Designing a nanobody against an AbiEi family antitoxin domain

This site posed a problem of mixed chemistry: a loop rich in lysine and arginine also carried aromatic side chains and lay beside hydrophobic strand residues, so a binder had to accommodate charged and oily groups close together. The target was a type IV toxin-antitoxin system AbiEi family antitoxin domain-containing protein from a Verrucomicrobiota bacterium, possibly just one domain of it. All structures and effects described here were computed, and none was confirmed by experiment.

Target sequence: MTLLKKSALKNQTRLFTVASSQGGYFTAKQAENAGFIRTNHAYHVRVGNWERQHPGIFRLAYYPFPSRSDLILWSLWSRDHNDVPRGIYSHQSALSIYDLSNLMPSKLHMTVPWKFRKGSKIPPVLRLHFSDLQPSEIEERDGYQVTRPMKTILDLIEAKEISNGQVSQALHEARTRGLVTEKEIQKNHIQLAPFLF

Starting nanobody: QVQLVESGGGLAKPGGSLRLSCVATGTFIKILVMGWYRQAPGKDRELVAEITKGGTTTYADSVKGRFTISRDDAKNAVYLQMSDLKSEDTAVYYCNIHLVLEEDGPLYGKDYWGQGTRVTVSS

A model of the two together, with the target as the first chain:
Amino acid sequence: MTLLKKSALKNQTRLFTVASSQGGYFTAKQAENAGFIRTNHAYHVRVGNWERQHPGIFRLAYYPFPSRSDLILWSLWSRDHNDVPRGIYSHQSALSIYDLSNLMPSKLHMTVPWKFRKGSKIPPVLRLHFSDLQPSEIEERDGYQVTRPMKTILDLIEAKEISNGQVSQALHEARTRGLVTEKEIQKNHIQLAPFLF
Amino acid sequence: QVQLVESGGGLAKPGGSLRLSCVATGTFIKILVMGWYRQAPGKDRELVAEITKGGTTTYADSVKGRFTISRDDAKNAVYLQMSDLKSEDTAVYYCNIHLVLEEDGPLYGKDYWGQGTRVTVSS
Repeated sequence: MTLLKKSALKNQTRLFTVASSQGGYFTAKQAENAGFIRTNHAYHVRVGNWERQHPGIFRLAYYPFPSRSDLILWSLWSRDHNDVPRGIYSHQSALSIYDLSNLMPSKLHMTVPWKFRKGSKIPPVLRLHFSDLQPSEIEERDGYQVTRPMKTILDLIEAKEISNGQVSQALHEARTRGLVTEKEIQKNHIQLAPFLF
Repeated sequence: QVQLVESGGGLAKPGGSLRLSCVATGTFIKILVMGWYRQAPGKDRELVAEITKGGTTTYADSVKGRFTISRDDAKNAVYLQMSDLKSEDTAVYYCNIHLVLEEDGPLYGKDYWGQGTRVTVSS
């Protein structure tokens, strides 16, 4: 195997490793770090090796789509200039992720830091909320993050974007399924009291 | 399109107090973060205090317990109450505001800076 062919195989292996942890998705910067220079990215799309999903975001062609691949895509969209995702799914979208509601929100609810910046238009599919979330309020998932169930309930109480009955139903379901503990409920009793019936 | 009007600086004696004000005017949707930075002669600009729309405050260690930041969203204003002033607090103080101009626009989240107001603390 020539040095050129050996180098190309190494680059492809690095890219596959990154993409396989992200549902087949990767960023232009991740491709560059794997050894794919930027002037060649359009070539890989043109010849069918990659599929462009959003400006600066690609997928490996023919990679199987996971369920809720949309959550991976928009998490990558939320990346800062260091290529670190900053968006955390929350509110109505977190309820859907935990199966705590039959609501069908028209947008993906995402919480970003207060100083969040993007140099491009916010995708119409997103509804942004602002908070500097604590690590203890965040759950890791495959390729994205979501607020933990208690934080999700508390956010919905504060936002008042769904009915009190819908909040109470989600809280009861979360309690019954063990997604929130009795200790957590007691700790937040003042805020939760109107919804505990 | 956005203008910041600062006031309240001046001369103070050690142990004294000053209150800085900054009012944002212009066309924008909402203000996410408001704050104060300062720059002493020959030094880099540093954060003094900031406050989010949600009410969370951050202070530089050198001013904790002496300075208090607050905001009035009805007036689009941020205030810095400075107490127990020290010579080390001598600097030009800059208002900084991070805001949303347009929800549908090409940019989301922009920083604006005031022209600065001088605070001098000398015995």

Residues are numbered sequentially along each chain, with no antibody numbering scheme. At the start, the binder's CDR1 and CDR2 gathered around target Trp114 and Lys115, while CDR3 followed the rest of that loop and reached target Leu128 and Phe130. Each trial made one change to the template, meaning the best design up to that point.

The first trial was G109A, in CDR3, where the glycine only grazed target Phe116 and Arg117. When it was introduced, predicted binding improved greatly, and the variant became the template. The alanine itself made only light contact with target Phe116, Lys118 and Ile122, but the pose shifted. Binder Glu50, Val100 and Pro106 settled against target Lys115, Phe130 and Lys121 respectively, while binder Val33 left Lys115. Alanine restricts the backbone more than glycine does, so the gain may have come from reseating the loop.

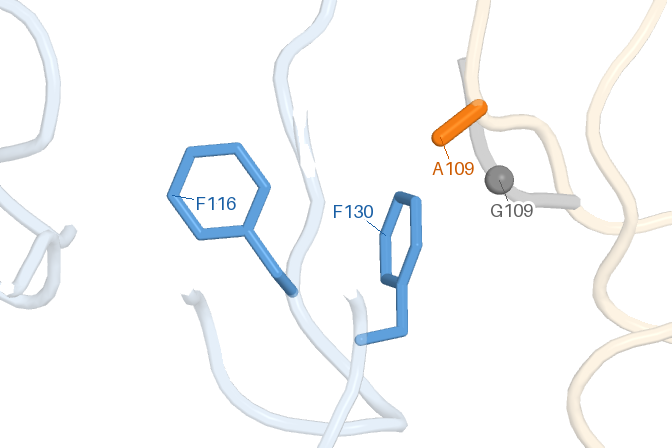
G109A near target Phe116 and Phe130, with the old side chain gray, the new one orange and target residues blue, as in all the close-ups. These views use one predicted model apiece and draw its polar contacts as dashes; some don't hold up in repeat predictions, and the text doesn't count them.

V33E replaced a CDR1 valine that rested against target Trp114. Under this variant, the modelled interaction was strongly disfavoured, and no reliable pose emerged. Although target Lys115 was nearby, a carboxylate probably cost too much to bury beside the tryptophan ring, where a small nonpolar group had fitted.

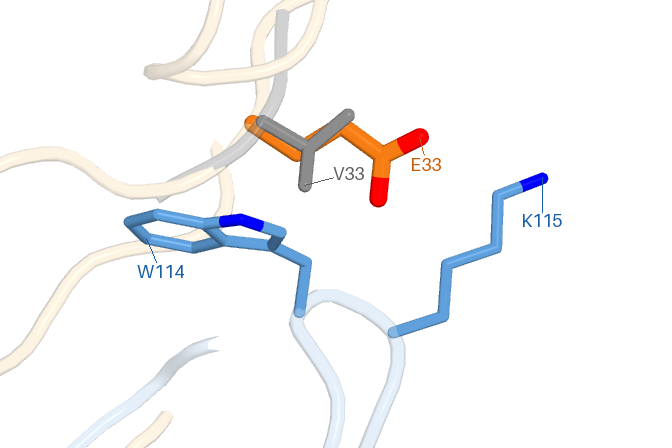
V33E with target Trp114 and Lys115.

E50K reversed the charge of a CDR2 glutamate that lay against target Lys115 and formed a salt bridge with it. The binder bearing it was predicted to engage the target far less tightly than the template did, and could not be placed with confidence. The likely cause was the replacement of an attractive ion pair with two positive charges facing each other.

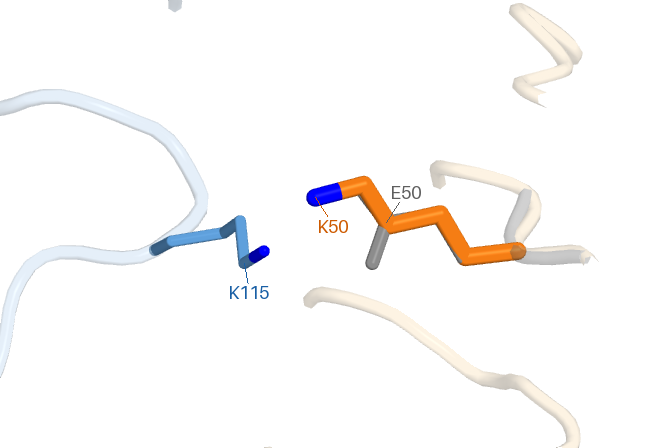
E50K beside target Lys115, with the variant laid onto the earlier design's pose.

In CDR1, binder Lys30 leaned on target Phe130 and sat near the like charge of target Arg127. When K30I was introduced, predicted binding held about steady, and the template kept its lysine. The isoleucine found no consistent partner, and binder His98 lost its packing against target Lys115. Relief from charge repulsion may have offset the lost contacts, or the position may simply have mattered little.

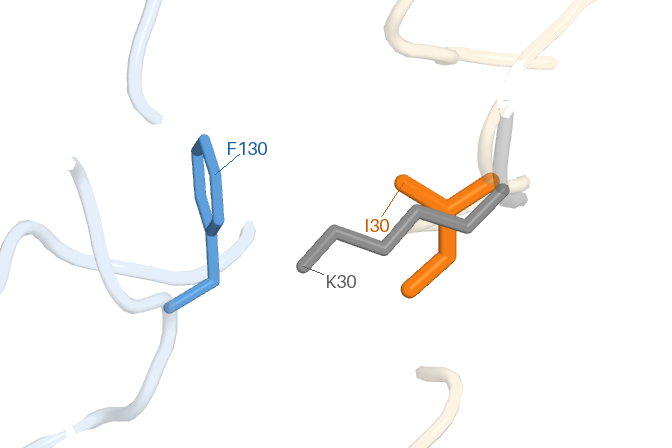
K30I with target Phe130.

G54L added a side chain at a CDR2 glycine that just brushed target Trp114. Under this variant, the computed interaction was disfavoured, and the change was dropped. The leucine did lie against Trp114, and binder Tyr37 gained a hydrogen bond to target Lys115, so the contacts did not explain the loss. This part of CDR2 may have needed a backbone shape that glycine adopts most easily.

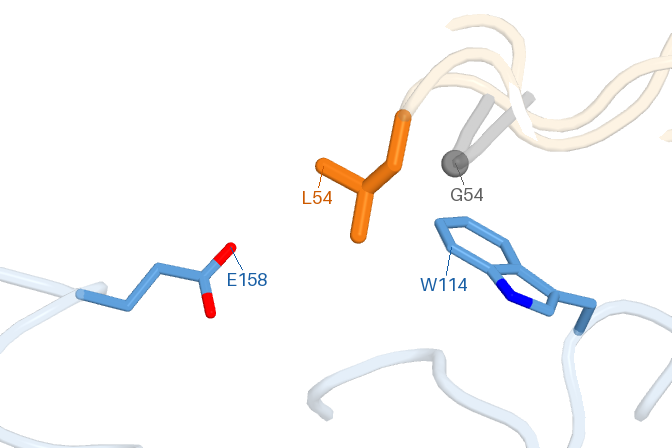
G54L with target Trp114 and Glu158.

E50L returned to the glutamate paired with target Lys115, this time substituting a neutral, hydrophobic residue. The binder bearing it was expected to hold the target much less tightly than the template did, and it had no dependable pose. Leucine brought no repulsion, which suggested that losing the salt bridge was costly in its own right.

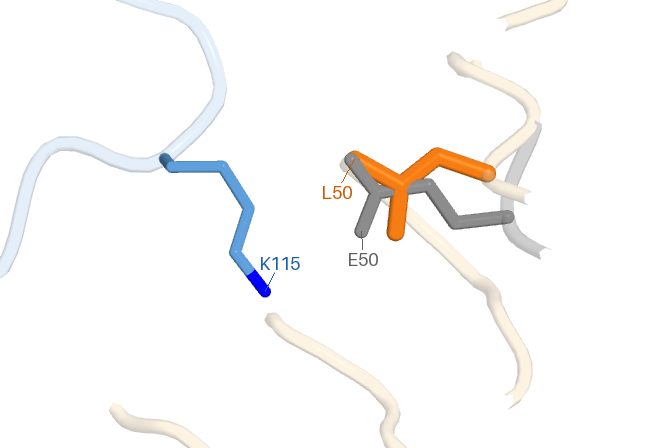
E50L beside target Lys115.

In the template, CDR3 residue Leu107 nestled against target Ile122, and their backbones shared a hydrogen bond. When L107F was introduced, predicted binding declined sharply. The phenylalanine lost both interactions and only skimmed target Lys121. Binder Val33 regained target Lys115, but binder His98 and Val100 came away from target Lys115 and Phe130 respectively. The larger, rigid ring probably could not fit while the two backbones stayed paired.

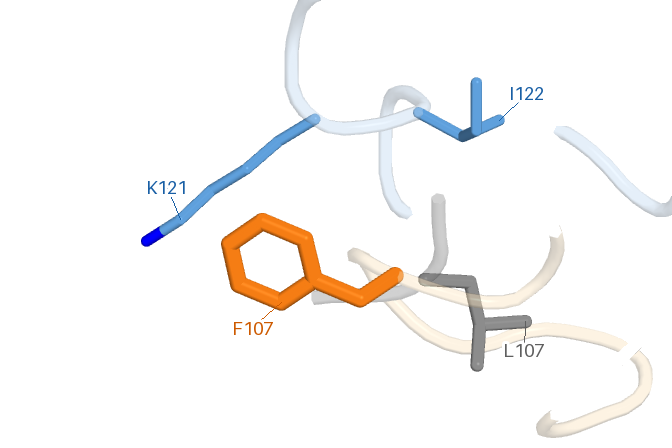
L107F with target Lys121 and Ile122.

K53G removed a CDR2 side chain that lay against target Trp114. Under this variant, the modelled interaction was favoured, and the change entered the template. The glycine hardly reached Trp114, but binder Lys30 now met that ring and binder Val33 returned to target Lys115. Binder His98 traded its packing on Lys115 for a hydrogen bond to target Arg117. Removing a long, positive side chain near a positive loop plausibly let the neighbouring residues sit better.

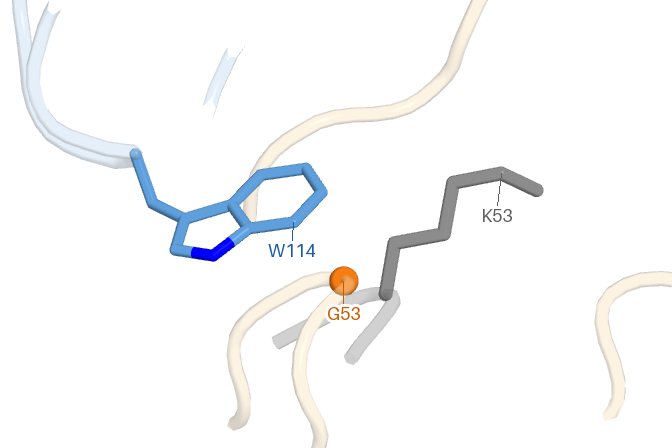
K53G beside target Trp114.

G54I put a beta-branched residue in place of the glycine at the edge of target Trp114. The binder bearing it was predicted to engage the target far less tightly than the template did, with no trustworthy pose. Isoleucine constrains the backbone even more than leucine, so the result fitted the idea that this position needed glycine's freedom or small size.

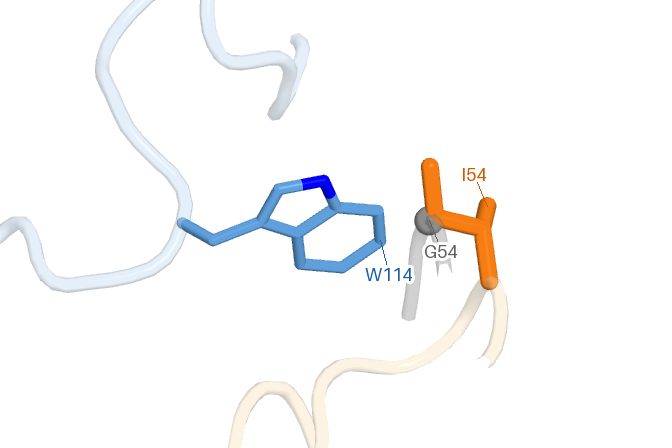
G54I beside target Trp114.

Binder Tyr108, in CDR3, by now lay along target Ser120 and Lys121. When Y108R was introduced, computed binding declined, and the tyrosine stayed. The arginine kept contact with Lys121 but lost Ser120. A flat, neutral ring was probably a better cover for this stretch than a flexible side chain bringing more positive charge to it.

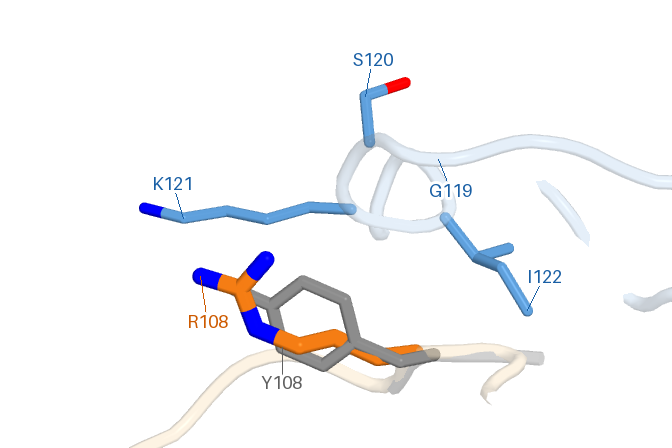
Y108R with target Gly119, Ser120, Lys121 and Ile122.

L32Y enlarged a CDR1 leucine that touched both target Trp114 and Phe130. Under this variant, the predicted interaction was heavily disfavoured, and the binder had no credible placement. Aromatic rings often pack well together, but a space that suited leucine was probably too tight for tyrosine and its polar hydroxyl.

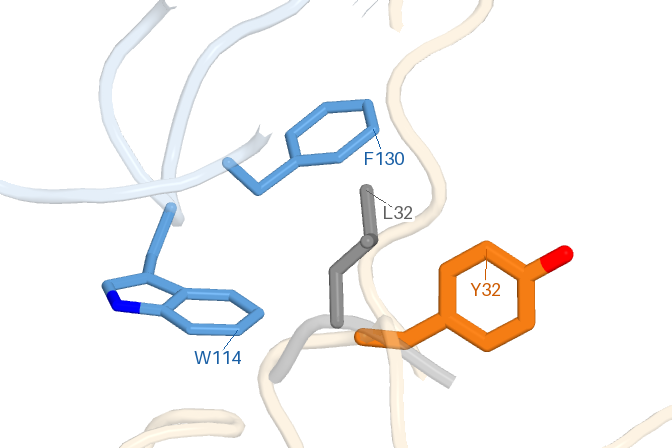
L32Y with target Trp114 and Phe130, the variant laid onto the earlier design's pose.

A109M lengthened the CDR3 alanine, which was making only slight contact with target Lys118 and Ile122. The binder bearing it was predicted to engage the target more tightly than the template did, and took its place. The methionine reached target Phe116, Lys118, Ile122, Leu128 and Phe130, although binder His98 lost its hydrogen bond to target Arg117. The flexible, nonpolar chain appeared to fill a hydrophobic hollow between loop and strand that alanine had left largely empty.

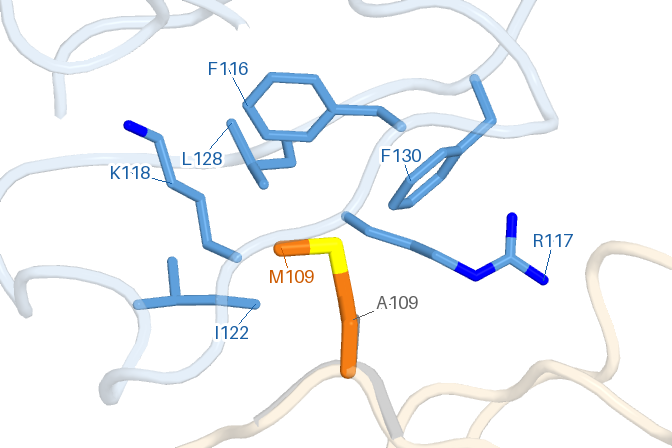
A109M among target Phe116, Arg117, Lys118, Ile122, Leu128 and Phe130.

G54L was then tried on the template carrying Gly53 and Met109, where Gly54 still only grazed target Trp114. When it was introduced, predicted binding declined again. The leucine contacted Trp114, but binder Lys30 lost both Trp114 and target Phe130, and binder Val33 lost target Lys115. Bulk here seemed to buy a local contact at the expense of the surrounding fit.

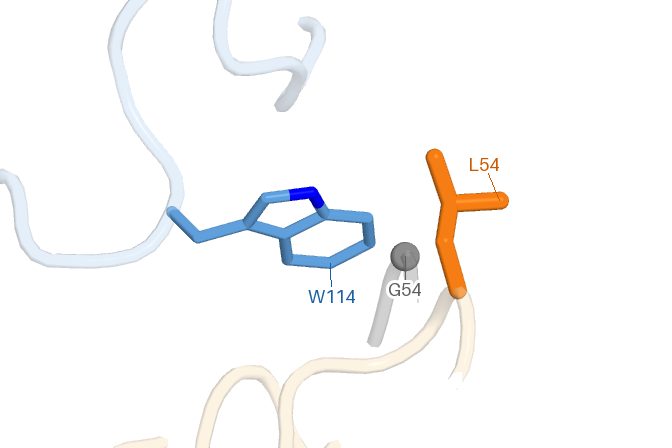
G54L beside target Trp114.

E50V placed a small hydrophobic residue where the glutamate paired with target Lys115. Under this variant, the modelled interaction was disfavoured, so Glu50 remained. The salt bridge was gone, and Val50 and binder Leu47 met target Trp114 while binder Lys30 and Leu32 left it. Binder Val33 reached target Phe130, and Lys30 moved off that ring to sit near target Arg127. The new hydrophobic contacts apparently could not replace the ion pair, though the loss was milder than with lysine or leucine on the earlier template.

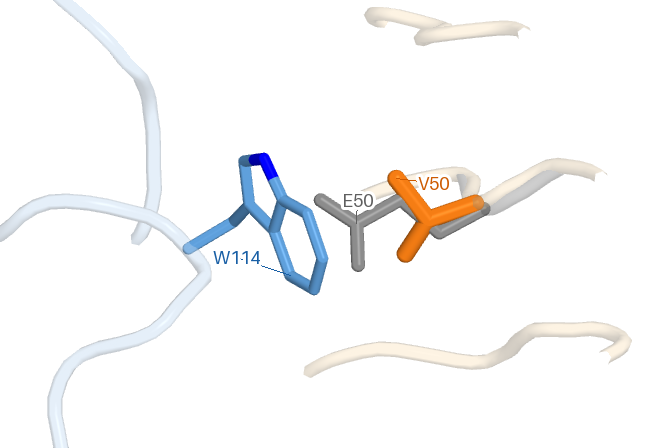
E50V near target Trp114, with the old binder laid onto the new pose.

G53R put a long, positive side chain where the glycine lightly touched target Trp114. The binder bearing it was expected to engage the target less tightly than the template did, and was set aside. The arginine lay on Trp114, and binder Lys30 lost its contact with the ring. This mirrored K53G and suggested that a long basic residue here displaced a better arrangement, whether through size or charge.

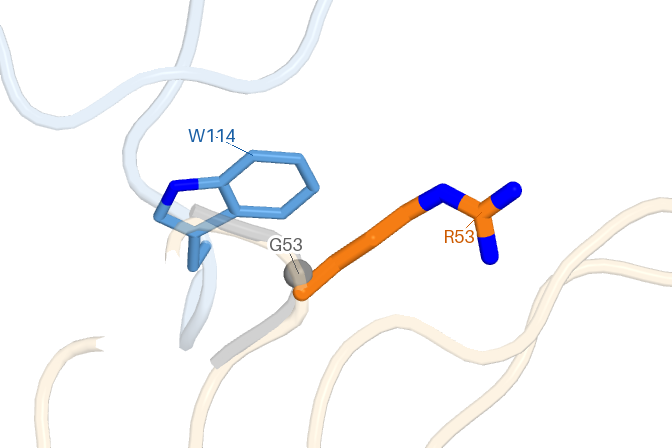
G53R beside target Trp114.

N96S shortened an asparagine at the base of CDR3 that scarcely reached target Arg117. When it was introduced, predicted binding stayed about level, and the template was unchanged. The serine made no lasting contact with the target, consistent with a peripheral position that contributed little.

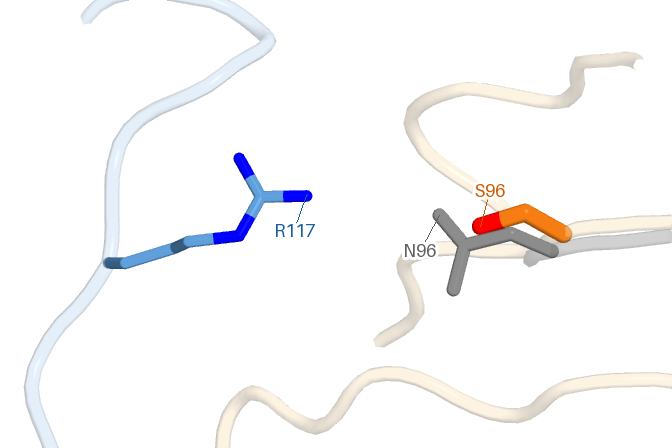
N96S near target Arg117.

The best design overall was the one from the A109M trial. It differed from the start by K53G and G109M, the latter reached by way of alanine. Its predicted binding was far better than that of the starting nanobody, and its interface was modelled with confidence.

Final nanobody: QVQLVESGGGLAKPGGSLRLSCVATGTFIKILVMGWYRQAPGKDRELVAEITGGGTTTYADSVKGRFTISRDDAKNAVYLQMSDLKSEDTAVYYCNIHLVLEEDGPLYMKDYWGQGTRVTVSS

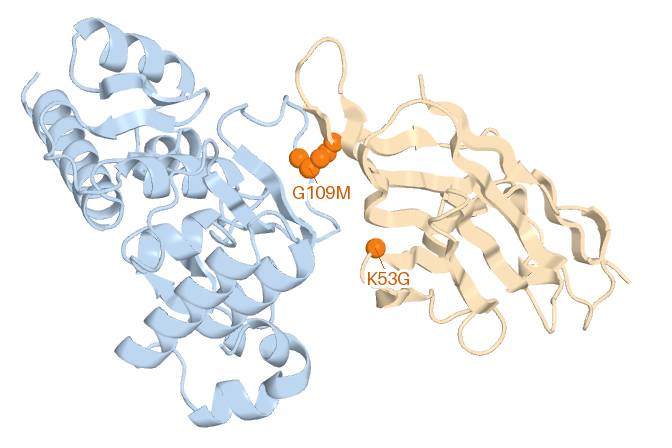
The whole final complex, with the target pale blue, the binder pale orange and the side chains that differ from the start as orange spheres.

The predictions favoured a binder that answered the target's positive loop with well-placed acids. Binder Glu50 paired with target Lys115 and outperformed every replacement tried. Binder Asp111 paired with target Arg117, and His98 hydrogen-bonded to the backbone of target Phe116, though neither binder position was varied. The hydrophobic surface was best served by methionine at binder position 109, reaching target Phe116, Ile122, Leu128 and Phe130, and by the modest aliphatic side chains of Leu32 and Val33 against target Trp114. Along the rest of the loop, the models preferred binder Leu107, with its backbone bond to target Ile122, and neutral Tyr108.

Glycine was favoured at binder positions 53 and 54, where added contact with target Trp114 did not bring better predicted binding, while positions 30 and 96 each tolerated the one change tried. The predictions weighed against aromatic rings at 32 and 107, an acid at 33, positive side chains at 50, 53 and 108, and hydrophobic replacements at 50 and 54.